User: The target is the bacterial group 2 truncated hemoglobin GlbO.

Target sequence: MGEDGPVGTPETFYDAVGGEETFRRIVGRFYEEVAKDEMLRALYPEEDLGPAEDRLRLFLMQYWGGPHTYSEQRGHPRLRMRHAPFVIGPLQRDAWLRCMRIAVDEAGIAEPYRTQLWEYLEMAANSMLNSFV

Starting binder: ERERERERERERARRFRRRLLRRMLPPPGEYDADAPEGETEDERMDRLLFFLVAAVFGEEVADAFMALL

Structure prediction before any mutation:
Amino acid sequence: MGEDGPVGTPETFYDAVGGEETFRRIVGRFYEEVAKDEMLRALYPEEDLGPAEDRLRLFLMQYWGGPHTYSEQRGHPRLRMRHAPFVIGPLQRDAWLRCMRIAVDEAGIAEPYRTQLWEYLEMAANSMLNSFV
Amino acid sequence: ERERERERERERARRFRRRLLRRMLPPPGEYDADAPEGETEDERMDRLLFFLVAAVFGEEVADAFMALL
Repeated sequence: MGEDGPVGTPETFYDAVGGEETFRRIVGRFYEEVAKDEMLRALYPEEDLGPAEDRLRLFLMQYWGGPHTYSEQRGHPRLRMRHAPFVIGPLQRDAWLRCMRIAVDEAGIAEPYRTQLWEYLEMAANSMLNSFV
Repeated sequence: ERERERERERERARRFRRRLLRRMLPPPGEYDADAPEGETEDERMDRLLFFLVAAVFGEEVADAFMALL
């Protein structure tokens, strides 16, 4: 029943940080840094990082309360692949977080939302490890 | 002997990852309309992890990543 007219508390984190424009800024800047990092770039088989940028942007938008575009556009998994092992270890995690730190810091996100987003991304990076030492 | 050590390492990694994923559950509100009926919390966390890796690196990498867990 929420009133649409009043100036007030945003209904979601997504709205509070500035919606799609903010996530475009974060993810766009992140992939600019990825393109310059030889180790991370090598993990992406595509010649064009545009689709990767779109995927991550839509995923984060949906995760934080934005449109469900990611779920609606997600294709069925296709498994027709070489099973080249993809190892994501501490070096890849650290590089990923370095690129993301730059992007998050430059996006102009107000506190406490910036810290909340960063903490999530840090946990996400650590959860994506399949190699430990 | 070696095989059992690797199995224990995978089990520890799985527990650590599950702990992180539980802390990353989305805020109240909608986060996934496609959840399979009867999905357990562990299955939801595996699905979240797959989608996270797929969102970052693509489904091909995500499949290979999950196969090594």

Every structure here, and every gain, loss or lack of change, is a computed estimate rather than a measurement. What does the binder mutation A64L do?

Model: It is expected to reduce affinity sharply. Ala64, in the binder's third helix, rests against target Phe86, and with leucine the binder cannot be placed reliably. The site may lack room for a larger side chain. The starting design remains the current lead.

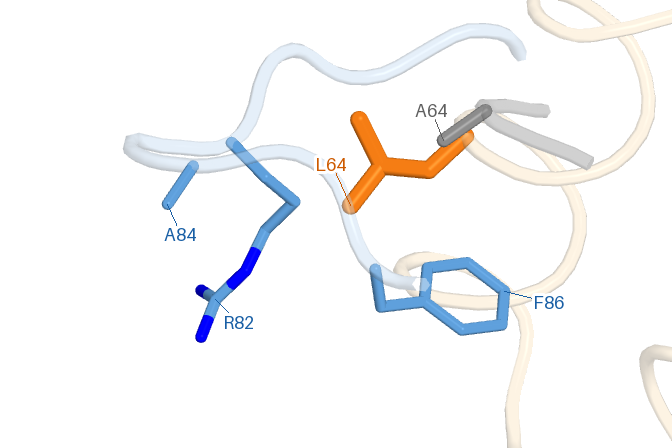
A64L near target Arg82, Ala84 and Phe86, with the old side chain gray, the new one orange and target residues blue. These views use one predicted model apiece and draw its polar contacts as dashes; the description keeps to bonds found in a majority of the models.

User: What about F16Y with R17T, in the first helix?

Model: Computed binding goes down, so neither is kept. Phe16 grazes target Asn126, whereas Tyr16 lies against target Phe132. Thr17 still meets target Ser127 but lacks arginine's hydrogen bond to the Leu129 backbone. Threonine is probably too short to reach, though either mutation could be responsible for the decline.

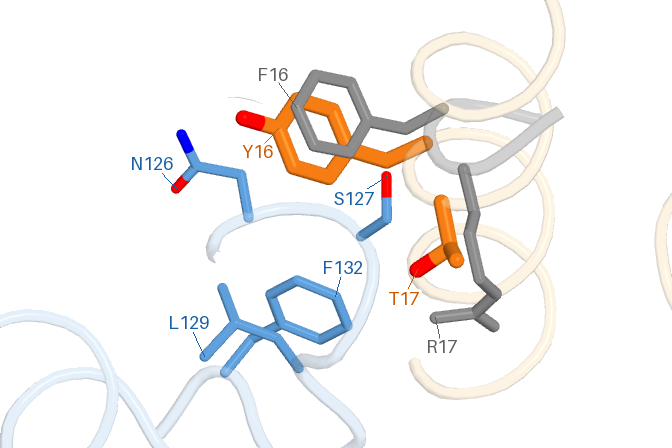
F16Y and R17T with target Asn126, Ser127, Leu129 and Phe132.

User: And L20M?

Model: Predicted affinity is essentially unchanged. Leu20, in the first helix, contacts target Asn126, and the more flexible methionine also reaches Met123 and Ser127. The wider contact brings no evident benefit, and leucine stays.

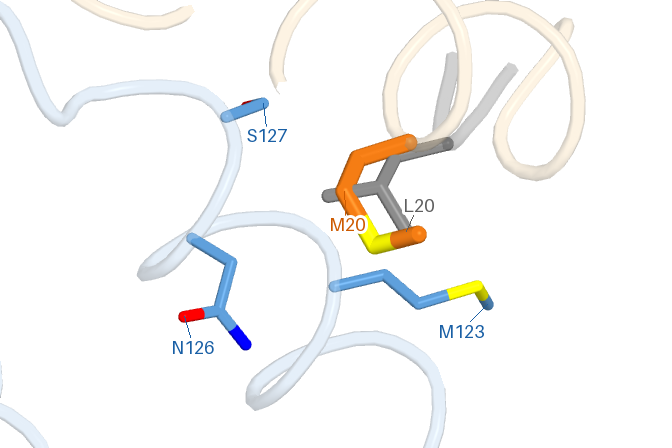
L20M beside target Met123, Asn126 and Ser127.

User: How does D34G fare?

Model: By the model, this mutant is about as likely to bind as the current lead, which stands. Neither aspartate nor glycine at this loop position makes lasting contact with the target, which may explain the indifference.

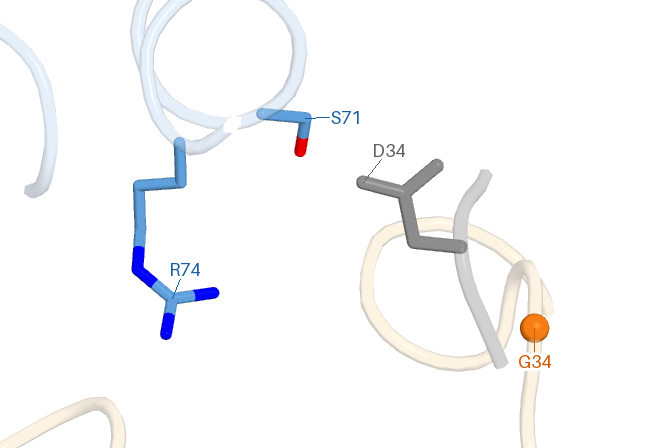
D34G with target Ser71 and Arg74.

User: What happens with L21A and G58N?

Model: The pair is predicted to destabilize the complex severely and is dropped. Leu21, in the first helix, leans on target Ser127, while the loop residue Gly58 brushes target Arg55. The mutant has no dependable placement. Alanine may remove useful packing, or the loop may need glycine's flexibility.

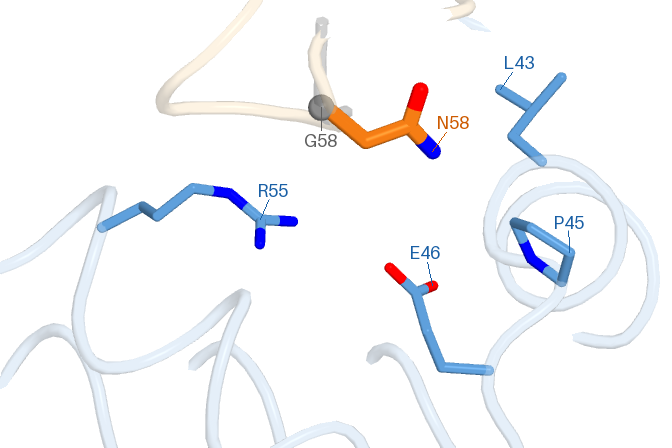
G58N near target Leu43, Pro45, Glu46 and Arg55.

User: What does F51H do in the second helix?

Model: It is expected to enhance affinity, and this mutant becomes the current lead. Both rings only skim target Phe59, Tyr70 and Arg74, so local contacts do not explain the gain. Binder Tyr31 picks up contacts with target Phe59 and Gln62, but it does so in the neutral D34G mutant too.

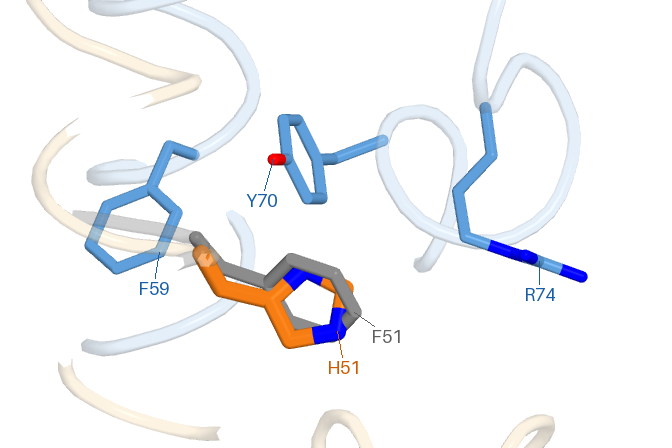
F51H beside target Phe59, Tyr70 and Arg74.

User: And R17G with L69A?

Model: Computed binding falls steeply, and both are discarded. Gly17 loses the hydrogen bond to the target's Leu129 backbone and most contact with Ser127. At the binder's tail, Ala69 gives up leucine's contact with target Asn130. Glycine may also loosen the first helix, but these effects cannot be separated.

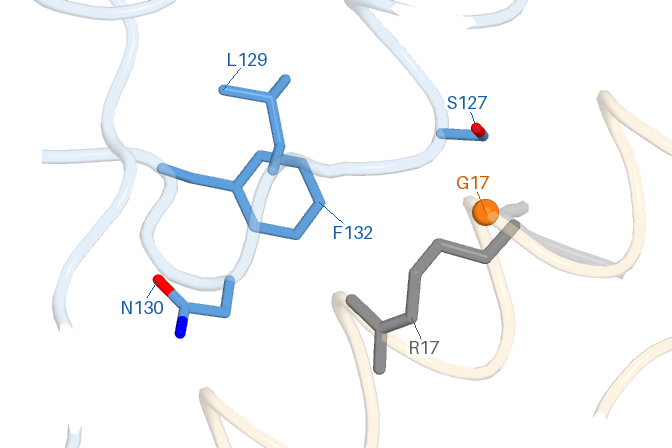
R17G with target Ser127, Leu129, Asn130 and Phe132.

User: What about H51F together with V56F?

Model: This mutant is far less likely to bind, by the model, so the current lead holds. Phe51 engages target Tyr70, Arg74 and Gly75, where histidine makes only light contact in that area. Val56, in the second helix, nestles against target Trp96 and Met128, and Phe56 additionally reaches Leu56, Phe59 and Ala124. The binder shifts, and its Arg17 and Leu20 lose contacts, suggesting that the added bulk displaces the first helix.

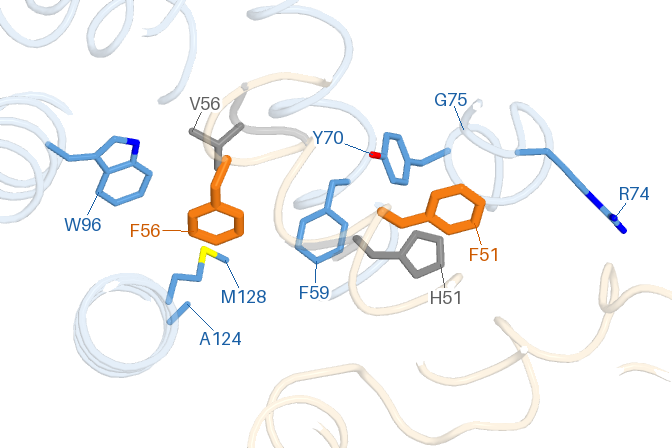
H51F and V56F among target Phe59, Tyr70, Arg74, Trp96 and Met128.

User: How about L48F with H51M?

Model: Together they are predicted to stabilize the complex, and both enter the current lead. Leu48, in the second helix, has no consistent partner, but Phe48 meets target Phe59 and Tyr63, plausibly a good aromatic match. Met51 adds a backbone hydrogen bond to target Tyr70 that His51 lacks. Neither mutation can be credited alone.

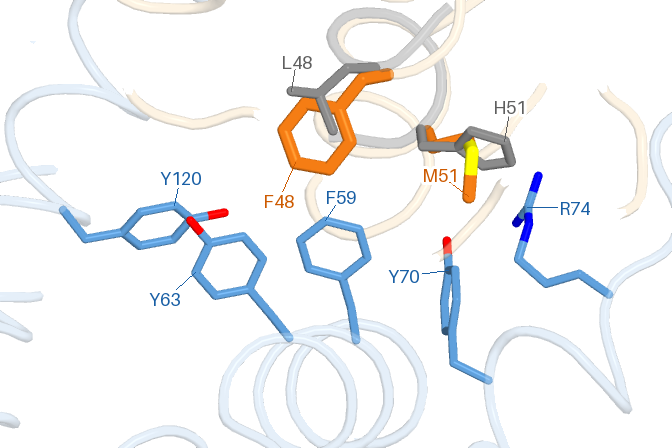
L48F and H51M with target Phe59, Tyr63 and Tyr70.

User: What does D63L do?

Model: Computed binding stays level, and the mutation is not kept. Asp63, in the third helix, lightly touches target Leu79, while leucine finds no regular partner. The position seems peripheral.

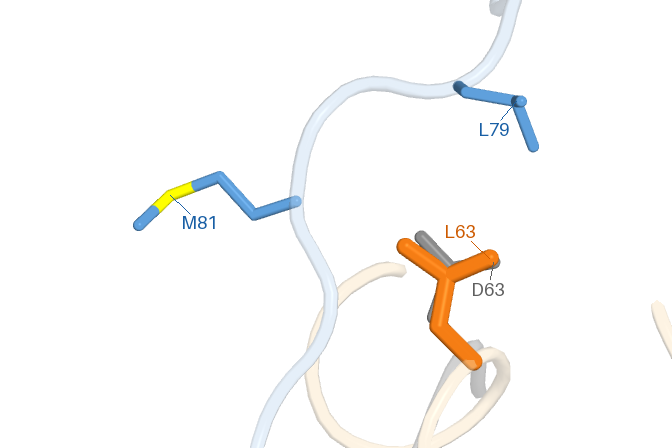
D63L near target Leu79 and Met81.

User: And Y31V with A55Y?

Model: They are expected to reduce affinity greatly and are set aside. The binder's loop residue Tyr31 lies against target Phe59, Gln62, Tyr63 and Tyr70, hydrogen-bonding to the backbone there. Ala55, in the second helix, fits against target Phe59 and Tyr70. No trustworthy arrangement emerges for the mutant, perhaps because valine cannot replace tyrosine's bonds or because Tyr55 crowds the site.

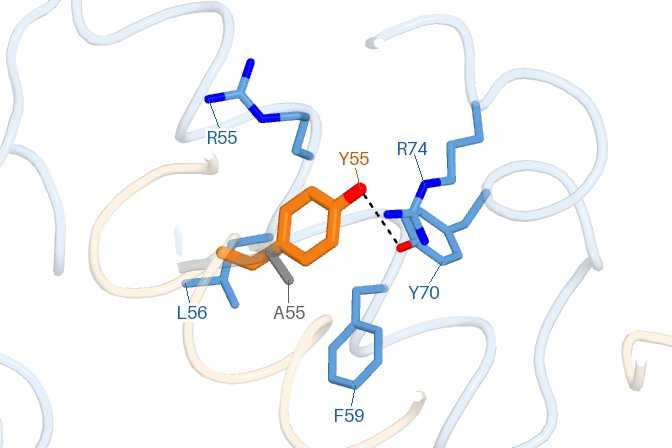
A55Y among target Arg55, Phe59, Tyr70 and Arg74.

User: What comes of M24Y with E30Q?

Model: Computed binding drops a long way, leaving the current lead in place. Met24, in the first helix, contacts target Tyr120, Met123 and Ala124. Tyr24 loses Ala124, and binder Arg23 loses Met123. Loop position 30 makes only glancing contacts either way, so a poor fit of the rigid ring is the likelier, though unproven, cause.

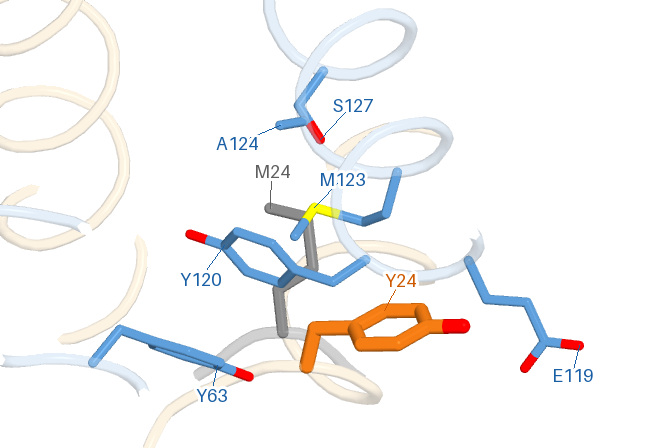
M24Y with target Tyr63, Tyr120, Met123 and Ala124.

User: What about V56F alone?

Model: It is predicted to destabilize the complex, so valine stays. Phenylalanine retains target Trp96 and Met128 and adds Leu56 and Ala124, but its backbone loses the hydrogen bond to target Tyr31. The ring may push the binder's backbone out of position, costing more than the extra packing returns.

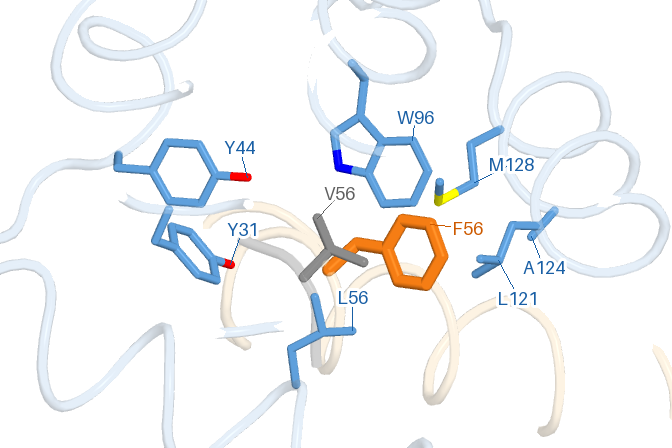
V56F among target Tyr31, Tyr44, Leu56, Trp96 and Met128.

User: And L20W with L69T?

Model: The model makes this mutant less likely to bind, and it is not adopted. Trp20 keeps target Met123 and Asn126 but loses Ser127, which Leu20 touches in the current lead. Thr69 lets go of target Asn130. Either loss could matter, despite new contacts from binder Phe16 and Arg17.

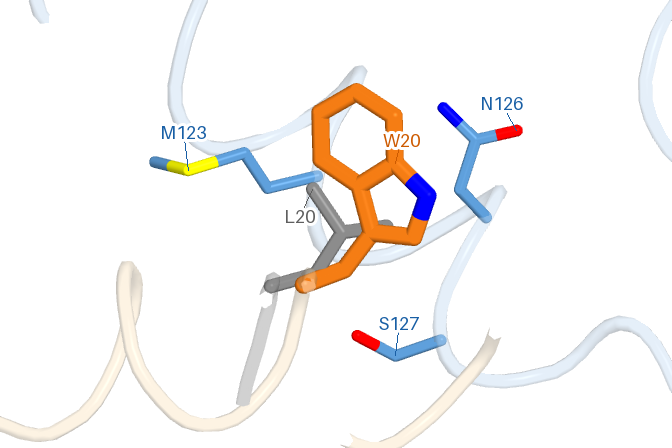
L20W beside target Met123, Asn126 and Ser127.

User: How do V56E and F65Y fare?

Model: Expected affinity hardly moves, so the current lead stays. Glu56 hydrogen-bonds to target Tyr31, Tyr44 and Trp96, whereas valine bonds to the two tyrosines through its backbone. In the third helix, Tyr65 keeps phenylalanine's contacts with target Ile88 and Met128 and bonds to the latter's backbone. The new bonds may just offset the cost of burying polar groups.

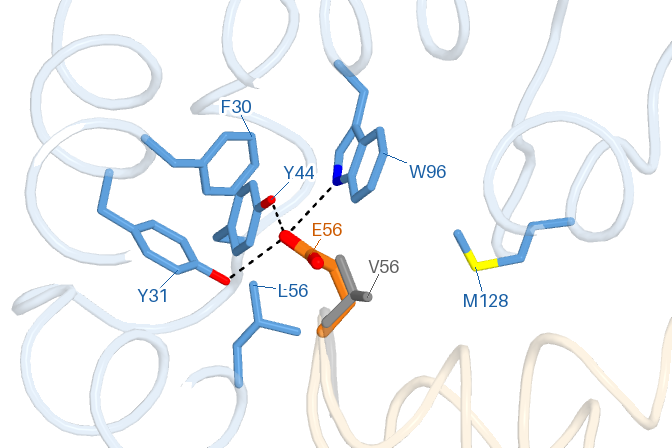
V56E with target Phe30, Tyr31, Tyr44 and Trp96.

User: What about L49R with F57S, both in the second helix?

Model: They are predicted to destabilize the complex badly, and neither is retained. Leu49 touches target Ser127, and Phe57 sits among target Leu43, Tyr44, Phe86 and Ile88. The mutant finds no convincing position. Arginine may be hard to accommodate, or serine may leave that hydrophobic patch uncovered.

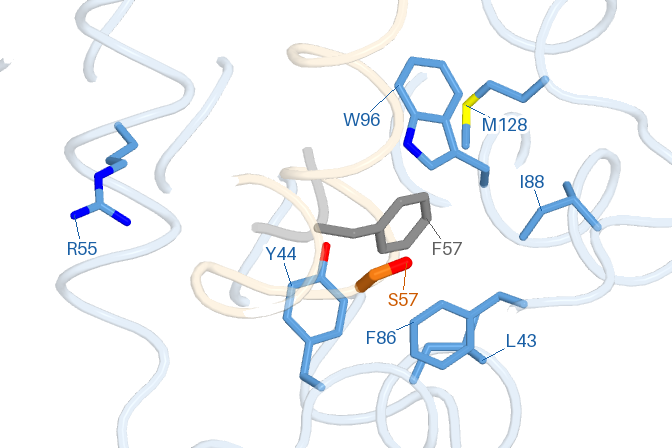
F57S among target Leu43, Tyr44, Phe86 and Ile88.

User: And A13L with L68T?

Model: Computed binding goes up, making this the current lead. In the first helix, Ala13 reaches only target Phe132, while leucine spans the loop from Leu129 to Phe132. In the third, Thr68 trades leucine's packing against target Pro85, Phe86, Val87 and Asn130 for a hydrogen bond to Asn130. The broader coverage, the polar bond or both may help.

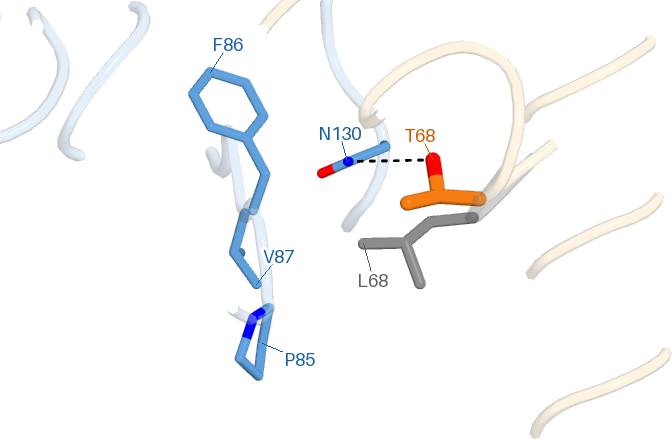
L68T beside target Pro85, Phe86, Val87 and Asn130.

User: What do E30N and F57R do?

Model: Predicted stability is about the same, and neither is carried forward. Glu30 skims target His68, whereas Asn30 hydrogen-bonds to Gln62. Arg57 loses most of phenylalanine's hydrophobic partners but keeps target Leu43 and bonds to its backbone. Polar gains may balance the lost packing.

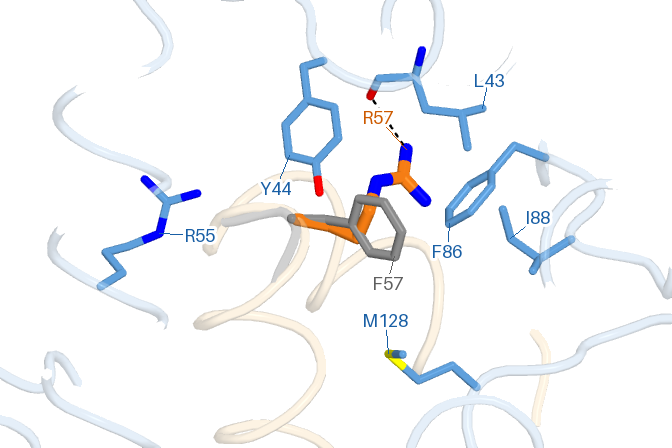
F57R with target Leu43, Tyr44, Phe86 and Ile88.

User: Which design is best overall, and what does this target want?

Model: The best carries A13L, L48F, F51M and L68T relative to the start. It is far more likely to bind, by the model, and its interface is predicted with confidence.

Its sequence: ERERERERERERLRRFRRRLLRRMLPPPGEYDADAPEGETEDERMDRFLFMLVAAVFGEEVADAFMATL

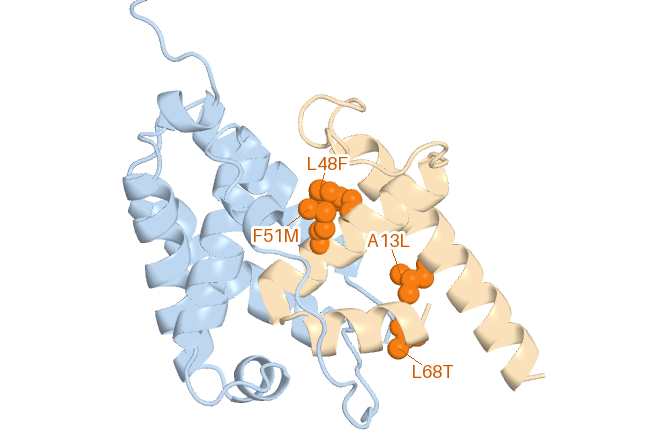
The final complex, with the target pale blue, the binder pale orange and side chains that differ from the start as orange spheres.

The predictions favor a largely hydrophobic second helix, with Phe48 against target Phe59 and Tyr63, Met51 beside target Tyr70, and Leu52 and a compact Val56 against target Met128. Binder Phe57 and Phe65 cover the patch around target Phe86 and Ile88. In the first helix, they favor Leu13 along the target's terminal loop, Arg17 bonding to its backbone, and a flexible Met24. Binder Thr68 offers a hydrogen bond to target Asn130.

They argue against leucine at binder position 64 and phenylalanine at 51 or 56. Less certainly, since the mutations come in pairs, they disfavor bulky rings at 20, 24 and 55, arginine at 49, and smaller side chains at 17, 21, 31, 57 and 69. Charged residues at 56 or 57 appear tolerable when they find hydrogen-bond partners, but bring no predicted gain in the pairs tried.